Substitutions in a nanobody against QslA

The target was QslA, the LasR-specific antiactivator from Pseudomonas.

Target sequence: MYEYVSVPSAEGSPAIRTPWGDKYAPVIKDGVRCAETWLEGSSLPLWWALSHNRKCHRPGDYQEAFEAGFLLRLQQTLIIRREAVFPINQLRCLSL

Starting nanobody, numbered sequentially along the chain: QVQLVESGGGLVQPGGSLRLSCAASGFTFSDAQFNWYRQVPGQGLEWVTSIYVDGDTDYADSVKGRFTVSRDNPKSTVSLQMNSLKPEDTGVYYCMATILFSPEPGHWGQGTQVTVSS

Backbone model:
Amino acid sequence: MYEYVSVPSAEGSPAIRTPWGDKYAPVIKDGVRCAETWLEGSSLPLWWALSHNRKCHRPGDYQEAFEAGFLLRLQQTLIIRREAVFPINQLRCLSL
Amino acid sequence: QVQLVESGGGLVQPGGSLRLSCAASGFTFSDAQFNWYRQVPGQGLEWVTSIYVDGDTDYADSVKGRFTVSRDNPKSTVSLQMNSLKPEDTGVYYCMATILFSPEPGHWGQGTQVTVSS
């Protein structure tokens, strides 16, 4: 029986379940850590931070799982920042 | 400061064995993926094998079944066991690391000479 790996909650954003099984948990964790490192003030281009660091894992499924962890952590952060700039009750279409 | 130091090269007869070591320092060893490359005289750099952060491995077809790469995280060492050596395995063998969260594209050792000859 496979258990699906979740990306843990970030401040204000809920955890996100992935379609990846437990053997990918360390890889997804590395992806999450890379995204957090970049968000904390990396001077690297975002593209390079993802594409270079994923090479620490085998090509194919493992690199895809790394990307999932990376992008989902970024998504959690972006949703918080998006809602801080564009609160849902202030979206452009609401006053019409 | 990242350092990779290869050792264990030498002269061996065809069919013999050698064990190469790559001693690593200056970074969190468990965050690194390692590769062995070799430079054959008159040819370009050839990928030989990779070992990933989780210990999974890949090999070039020319060495599969004869070479075994391993890592010892507590000792910060990568090893390459080379069995059934052939004259075409002659070259300078380099250890290279790709390190998670590092700003640099890769780190290379100085290389160690392997000569397979009668």

Every structure and binding outcome here was computed, and none was measured.

The first step was V53L in CDR2, where the valine lay against target C56 and H57 and shared a backbone hydrogen bond with C56. The substitution was predicted to be binding-neutral. Leucine touched both residues but lacked the bond, and the starting design remained the current lead.

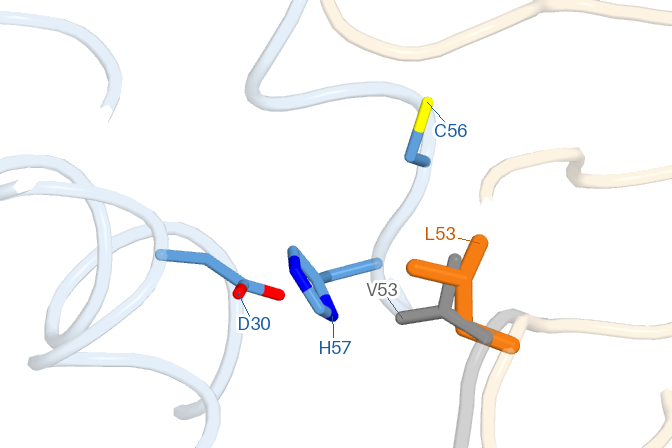
V53L, with the old side chain in gray, the new one in orange and target D30, C56 and H57 in blue. Here and below, any dashes link polar atoms that lie close in one sampled model; some don't hold up in repeat predictions, and the text doesn't count them.

S102M replaced a CDR3 serine that only grazed target W48 and N53. Compared with the current lead, it was predicted to preserve affinity. Methionine merely brushed N53, so its extra length apparently found little to hold.

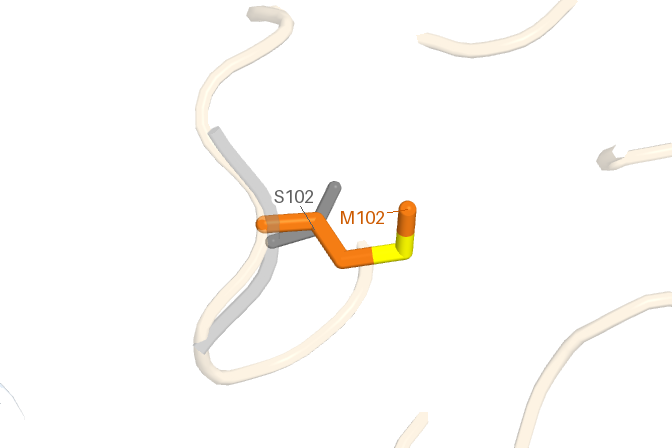
S102M, with no target residue near enough to draw.

Q33R+D56N changed a CDR1 glutamine resting on target C56 and a CDR2 aspartate salt-bridged to target R58. According to the prediction, this variant bound better, and it became the current lead. Binder R33 kept the C56 contact and added a hydrogen bond to the backbone of target K55, while binder N56 lay against R58 without a salt bridge. The new bond may have outweighed the lost one, but neither substitution was tested alone.

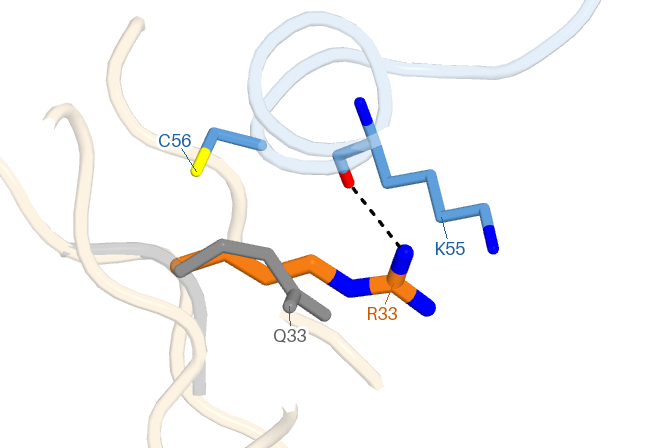
Q33R beside target K55 and C56.

Y52K+E104P replaced a CDR2 tyrosine lying across target H57, R58 and P59, and a CDR3 glutamate with a backbone hydrogen bond to target H52. With this pair, predicted binding weakened sharply. No reliable pose emerged. Lysine might be repelled by target R58 and proline might distort CDR3, but their effects could not be separated.

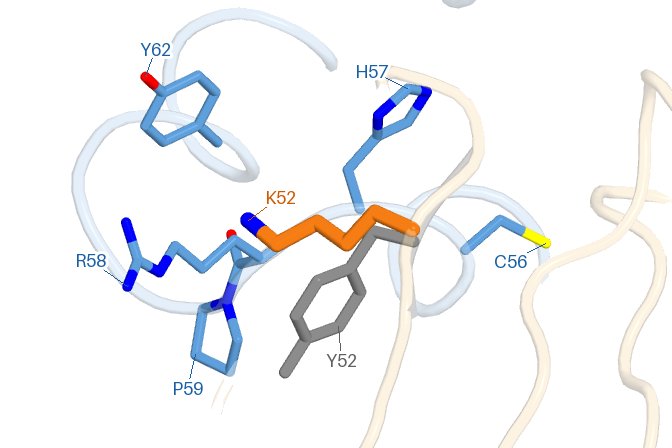
Y52K laid onto the earlier pose, with target C56, H57, R58, P59 and Y62.

P103F changed a CDR3 proline that skimmed target L44 and W48. The computed affinity stayed where it was. Phenylalanine nestled among target C34, T37, W38, S42, L44, W48, A49 and N53, and nearby binder residues gained contacts. However, binder D31 lost its salt bridge to target R33 and binder F101 left target T37, which may have cancelled the benefit. Proline was retained.

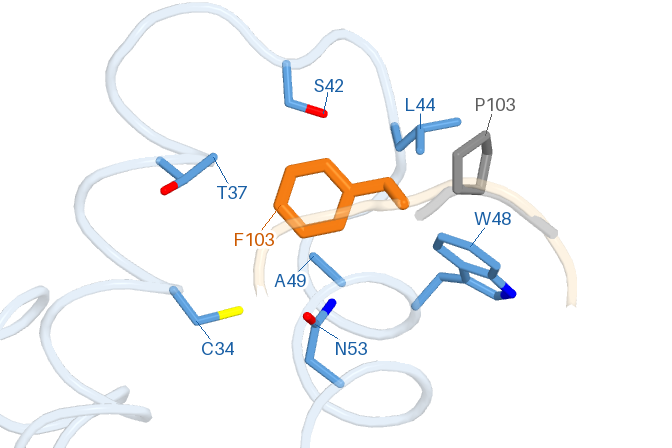
P103F among target C34, T37, S42, L44, W48, A49 and N53.

Y52M+N56Q altered two CDR2 residues that both touched target R58, the tyrosine also covering H57 and P59. Under these substitutions, modelled binding was much worse. The binder could not be placed with confidence, perhaps because flexible methionine is a poor stand-in for a flat ring, though the glutamine may have contributed.

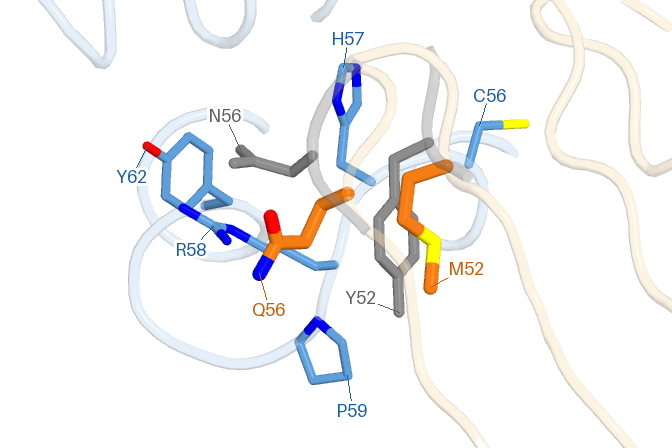
Y52M+N56Q with target C56, H57, R58, P59 and Y62.

Y52D, on its own, took the same tyrosine off the target's H57 to P59 loop. It was a large predicted loss for binding. There was again no trustworthy pose, suggesting that a negative charge near target R58 could not replace the ring's broad surface.

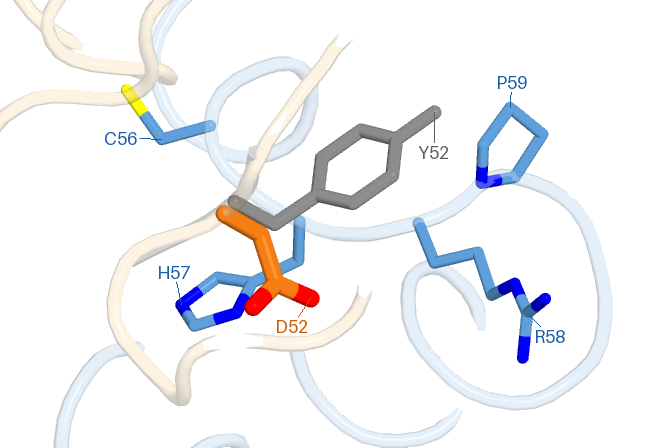
Y52D laid onto the earlier pose, with target C56, H57, R58 and P59.

R33D+P105Q replaced the binder arginine that met target K55 and C56, and a CDR3 proline in faint contact with target W48 and H52. The pair was predicted to reduce affinity greatly, and it gave no dependable pose. Aspartate cannot donate arginine's hydrogen bond, and losing proline could loosen the loop, so either might have been responsible.

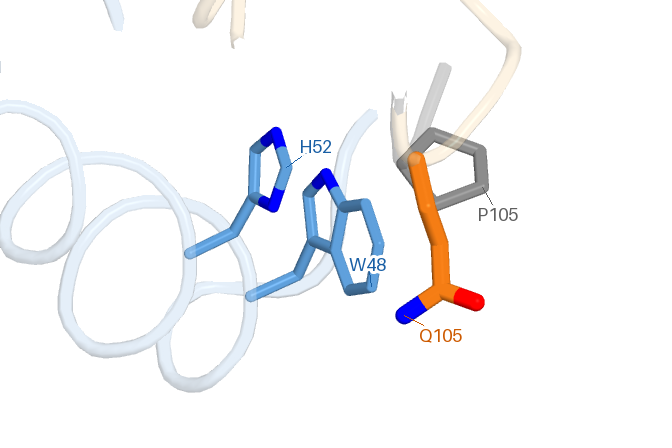
P105Q laid onto the earlier pose, with target W48 and H52.

Y52F removed only the hydroxyl from the tyrosine on target H57, R58 and P59. According to the prediction, the variant bound worse than the current lead. Phenylalanine still covered all three, plus C56, so the contacts did not explain the drop. It was milder than with aspartate, which suggests that the ring did much of the work and the hydroxyl added something.

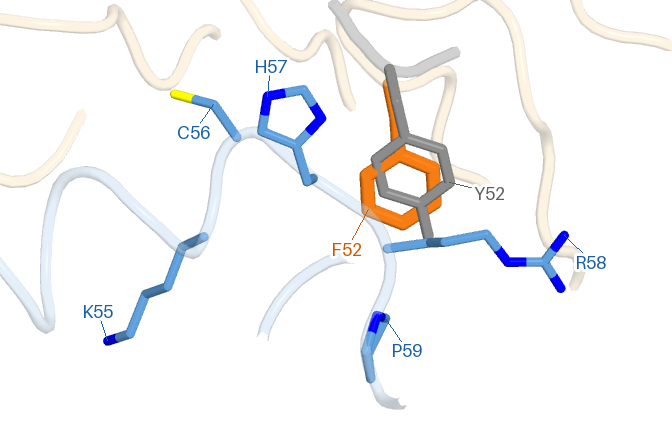
Y52F with target K55, C56, H57, R58 and P59.

D58N+E104Q neutralized two binder acids, D58 in CDR2, which was salt-bridged to target R58, and E104, which had the backbone bond to target H52. With this pair, predicted binding weakened. Neither amide held a steady contact, and binder T57 lost its backbone bond to R58. Binder D54 formed a salt bridge with that arginine instead, apparently without making up the difference.

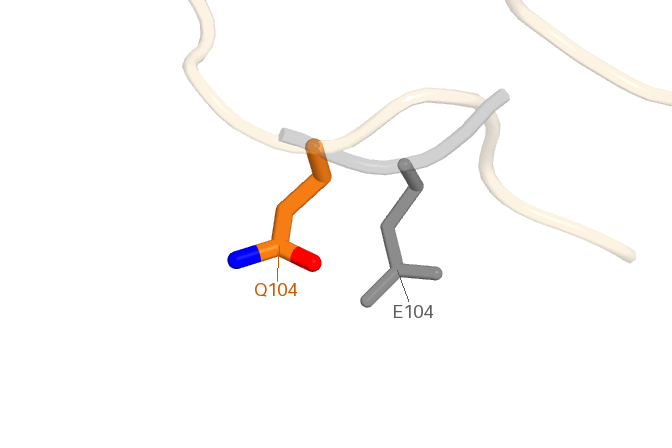
E104Q, with no target residue within drawing range.

S102Y replaced the serine at the fringe of target W48, H52 and N53. The binder's expected affinity did not move. The new residue made a backbone hydrogen bond to H52, but its ring found nothing to lie against, and serine stayed.

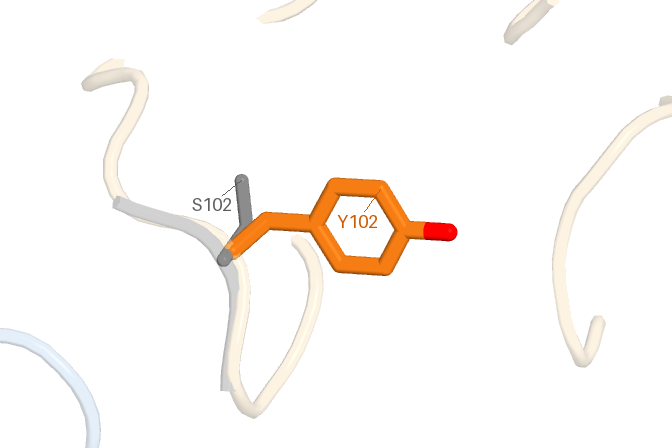
S102Y, with no target residue close enough to show.

L100D changed a CDR3 leucine seated against target N53, C56 and F66. Under this substitution, computed binding was far worse. No convincing pose was found, plausibly because a short, charged side chain is costly to bury there.

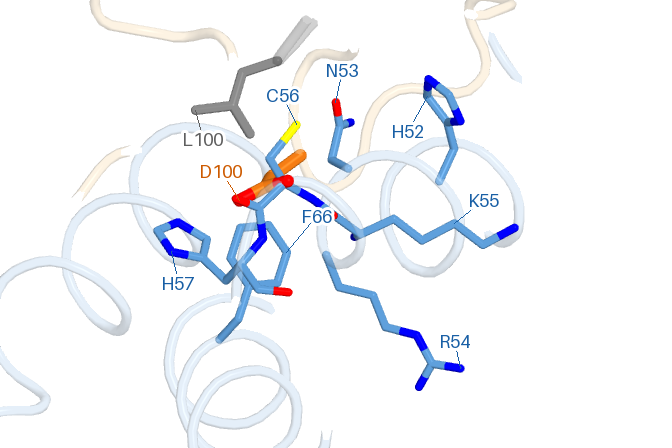
L100D laid onto the earlier pose, with target H52 through H57 and F66.

L100Q replaced the same leucine on target N53, C56 and F66. It was a predicted gain for binding and entered the current lead. Glutamine gave up F66 but stayed against N53 and C56, and it hydrogen-bonded to target D30 and the N53 backbone. Binder I99 gained a backbone bond to target H52, and binder F101 traded target R33 for W38 and L44. A neutral amide probably suited the site because it can donate hydrogen bonds to an acid that would repel aspartate.

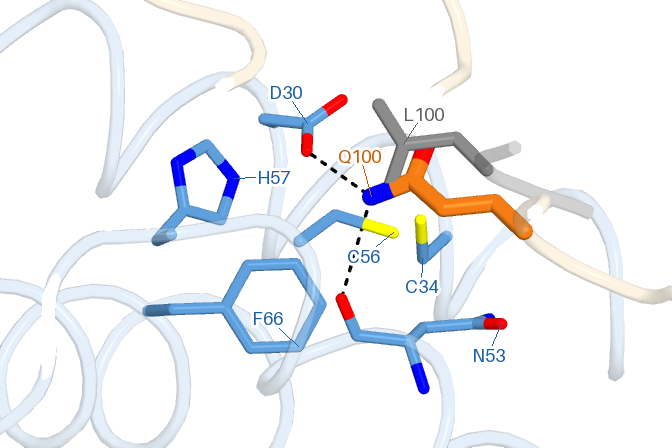
L100Q with target D30, C34, N53, C56, H57 and F66.

I99D+F101M changed both neighbors of that glutamine. The isoleucine had its backbone bond to target H52, and the phenylalanine sat among target C34, T37, W38, L44, A49 and N53, with a backbone bond to N53. Compared with the current lead, the pair was predicted to cut affinity severely. Aspartate only grazed target N53 and C56, and methionine reached just target R33 and C34. Binder P105 left target W48, and binder D31 ended up near the like-charged target D30. Losing the ring was a likely cause, though it was not isolated.

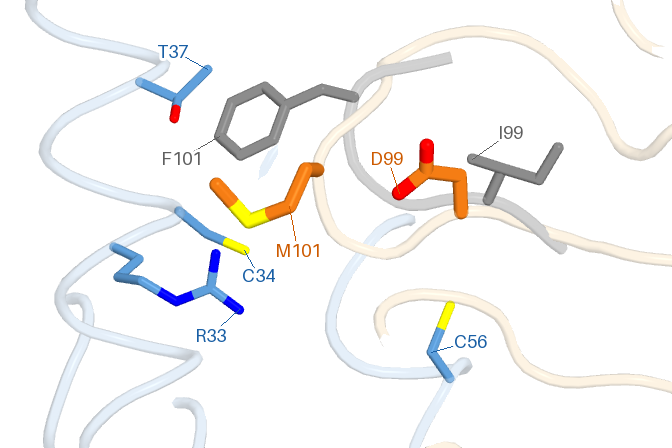
I99D+F101M, with the old binder laid onto the new pose, beside target R33, C34, T37 and C56.

D31N changed a CDR1 aspartate that by then only brushed target C56. In the prediction, the variant bound about as well as the current lead, and it was not kept. Asparagine lightly touched target R33 and C56, and binder P105 slipped off target W48. The charge here seemed to matter little.

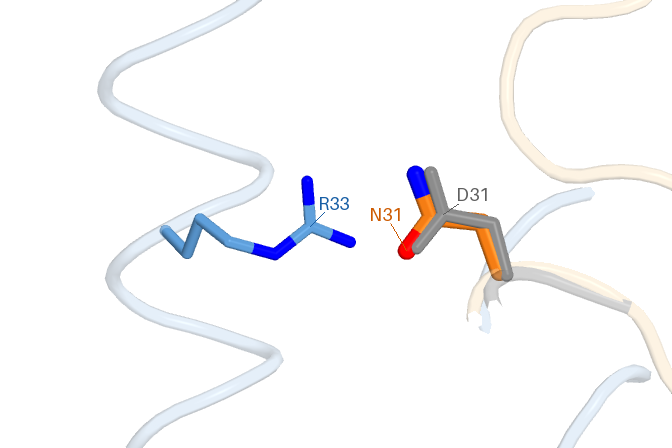
D31N beside target R33.

V53L+G106E changed the valine on target C56 and H57 together with a CDR3 glycine that had no steady contact. With this pair, predicted binding improved, and both were carried forward. Leucine kept the valine's contacts, this time including the backbone bond to C56, and binder D54 came to rest on target V27. The glutamate found no lasting partner. Since V53L had been neutral in the starting design, the gain could have come from G106E, the changed background or their combination.

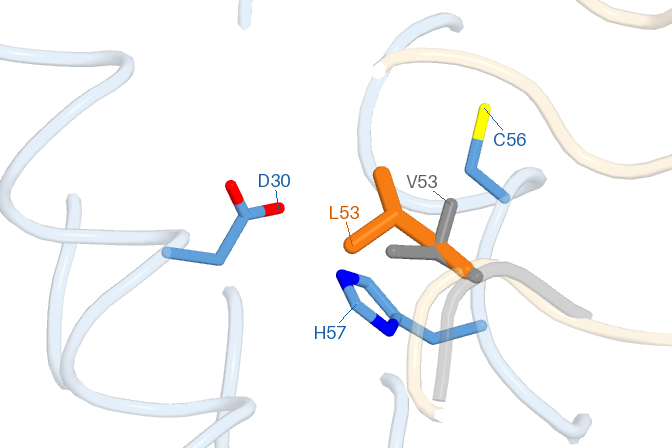
V53L with target D30, C56 and H57.

R33E+D58Y replaced the binder arginine on target K55 and C56 and the aspartate paired with target R58. The binder's modelled affinity fell steeply. No reliable pose remained, perhaps because a hydrogen bond donor and a salt bridge were removed at once.

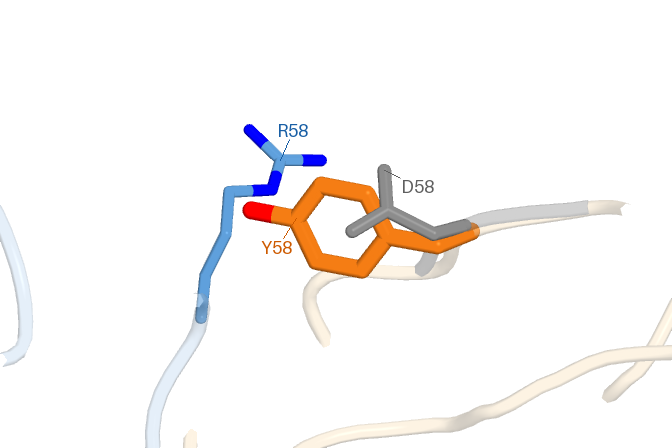
D58Y laid onto the earlier pose, with target R58.

T98V+E104V changed a CDR3 threonine against target C56 and the glutamate, which now only skimmed target W48 and H52. Under these substitutions, predicted binding was essentially unaffected, and the current lead stood. The valines made the same contacts, so neither polar group appeared necessary.

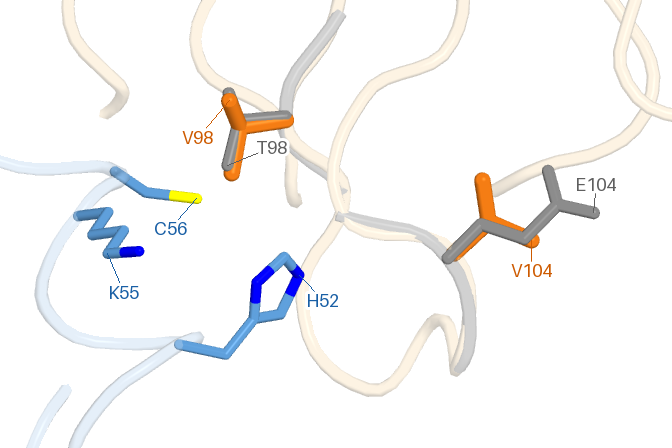
T98V+E104V with target H52, K55 and C56.

L53E replaced the leucine lying on target C56 and H57 and backbone-bonded to C56. It was a large predicted loss for binding. The binder could not be confidently placed, possibly because an acid was unwelcome in a packed spot near target D30, where valine and leucine had both fitted.

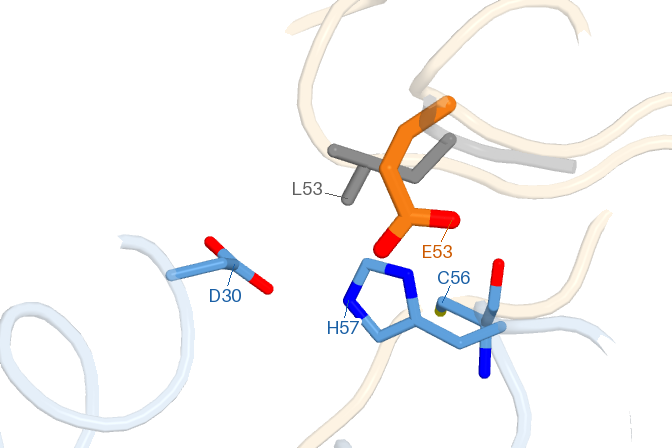
L53E laid onto the earlier pose, with target D30, C56 and H57.

The best design overall carried Q33R+V53L+D56N+L100Q+G106E and was predicted to bind far better than the start, with a confidently modelled interface.

Final sequence: QVQLVESGGGLVQPGGSLRLSCAASGFTFSDARFNWYRQVPGQGLEWVTSIYLDGNTDYADSVKGRFTVSRDNPKSTVSLQMNSLKPEDTGVYYCMATIQFSPEPEHWGQGTQVTVSS

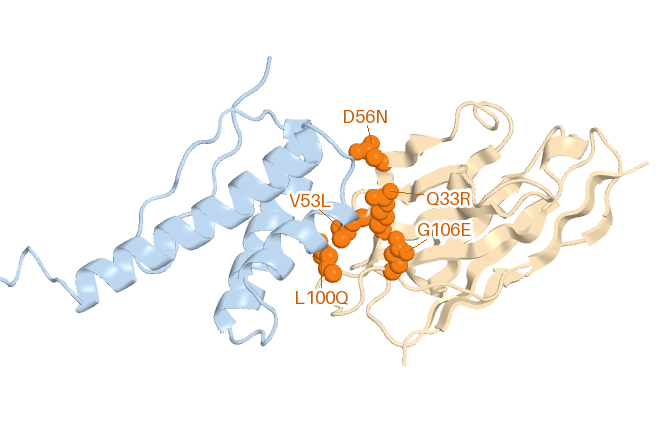
The final complex, with the target in pale blue, the binder in pale orange and side chains that differ from the start as orange spheres.

The predictions favored a binder that surrounded target C56 and gripped the loop after it. On the binder, that meant tyrosine at 52, a hydrophobic side chain such as leucine at 53, arginine at 33 to reach the target K55 backbone, and aspartate at 58 to pair with target R58, although the last two were only ever changed alongside other residues. Against the target's helices, they favored glutamine at binder position 100, hydrogen-bonding to target D30, R33 and N53, and probably phenylalanine at 101, tucked against target W38 and L44.

They disfavored losing the binder's tyrosine at 52 or putting an acid at 53 or 100, and acids at 33 and 99 fared badly in paired substitutions. Binder positions 31, 98, 102 and 103 tolerated what was tried without a predicted gain, even when a larger side chain touched much more of the target.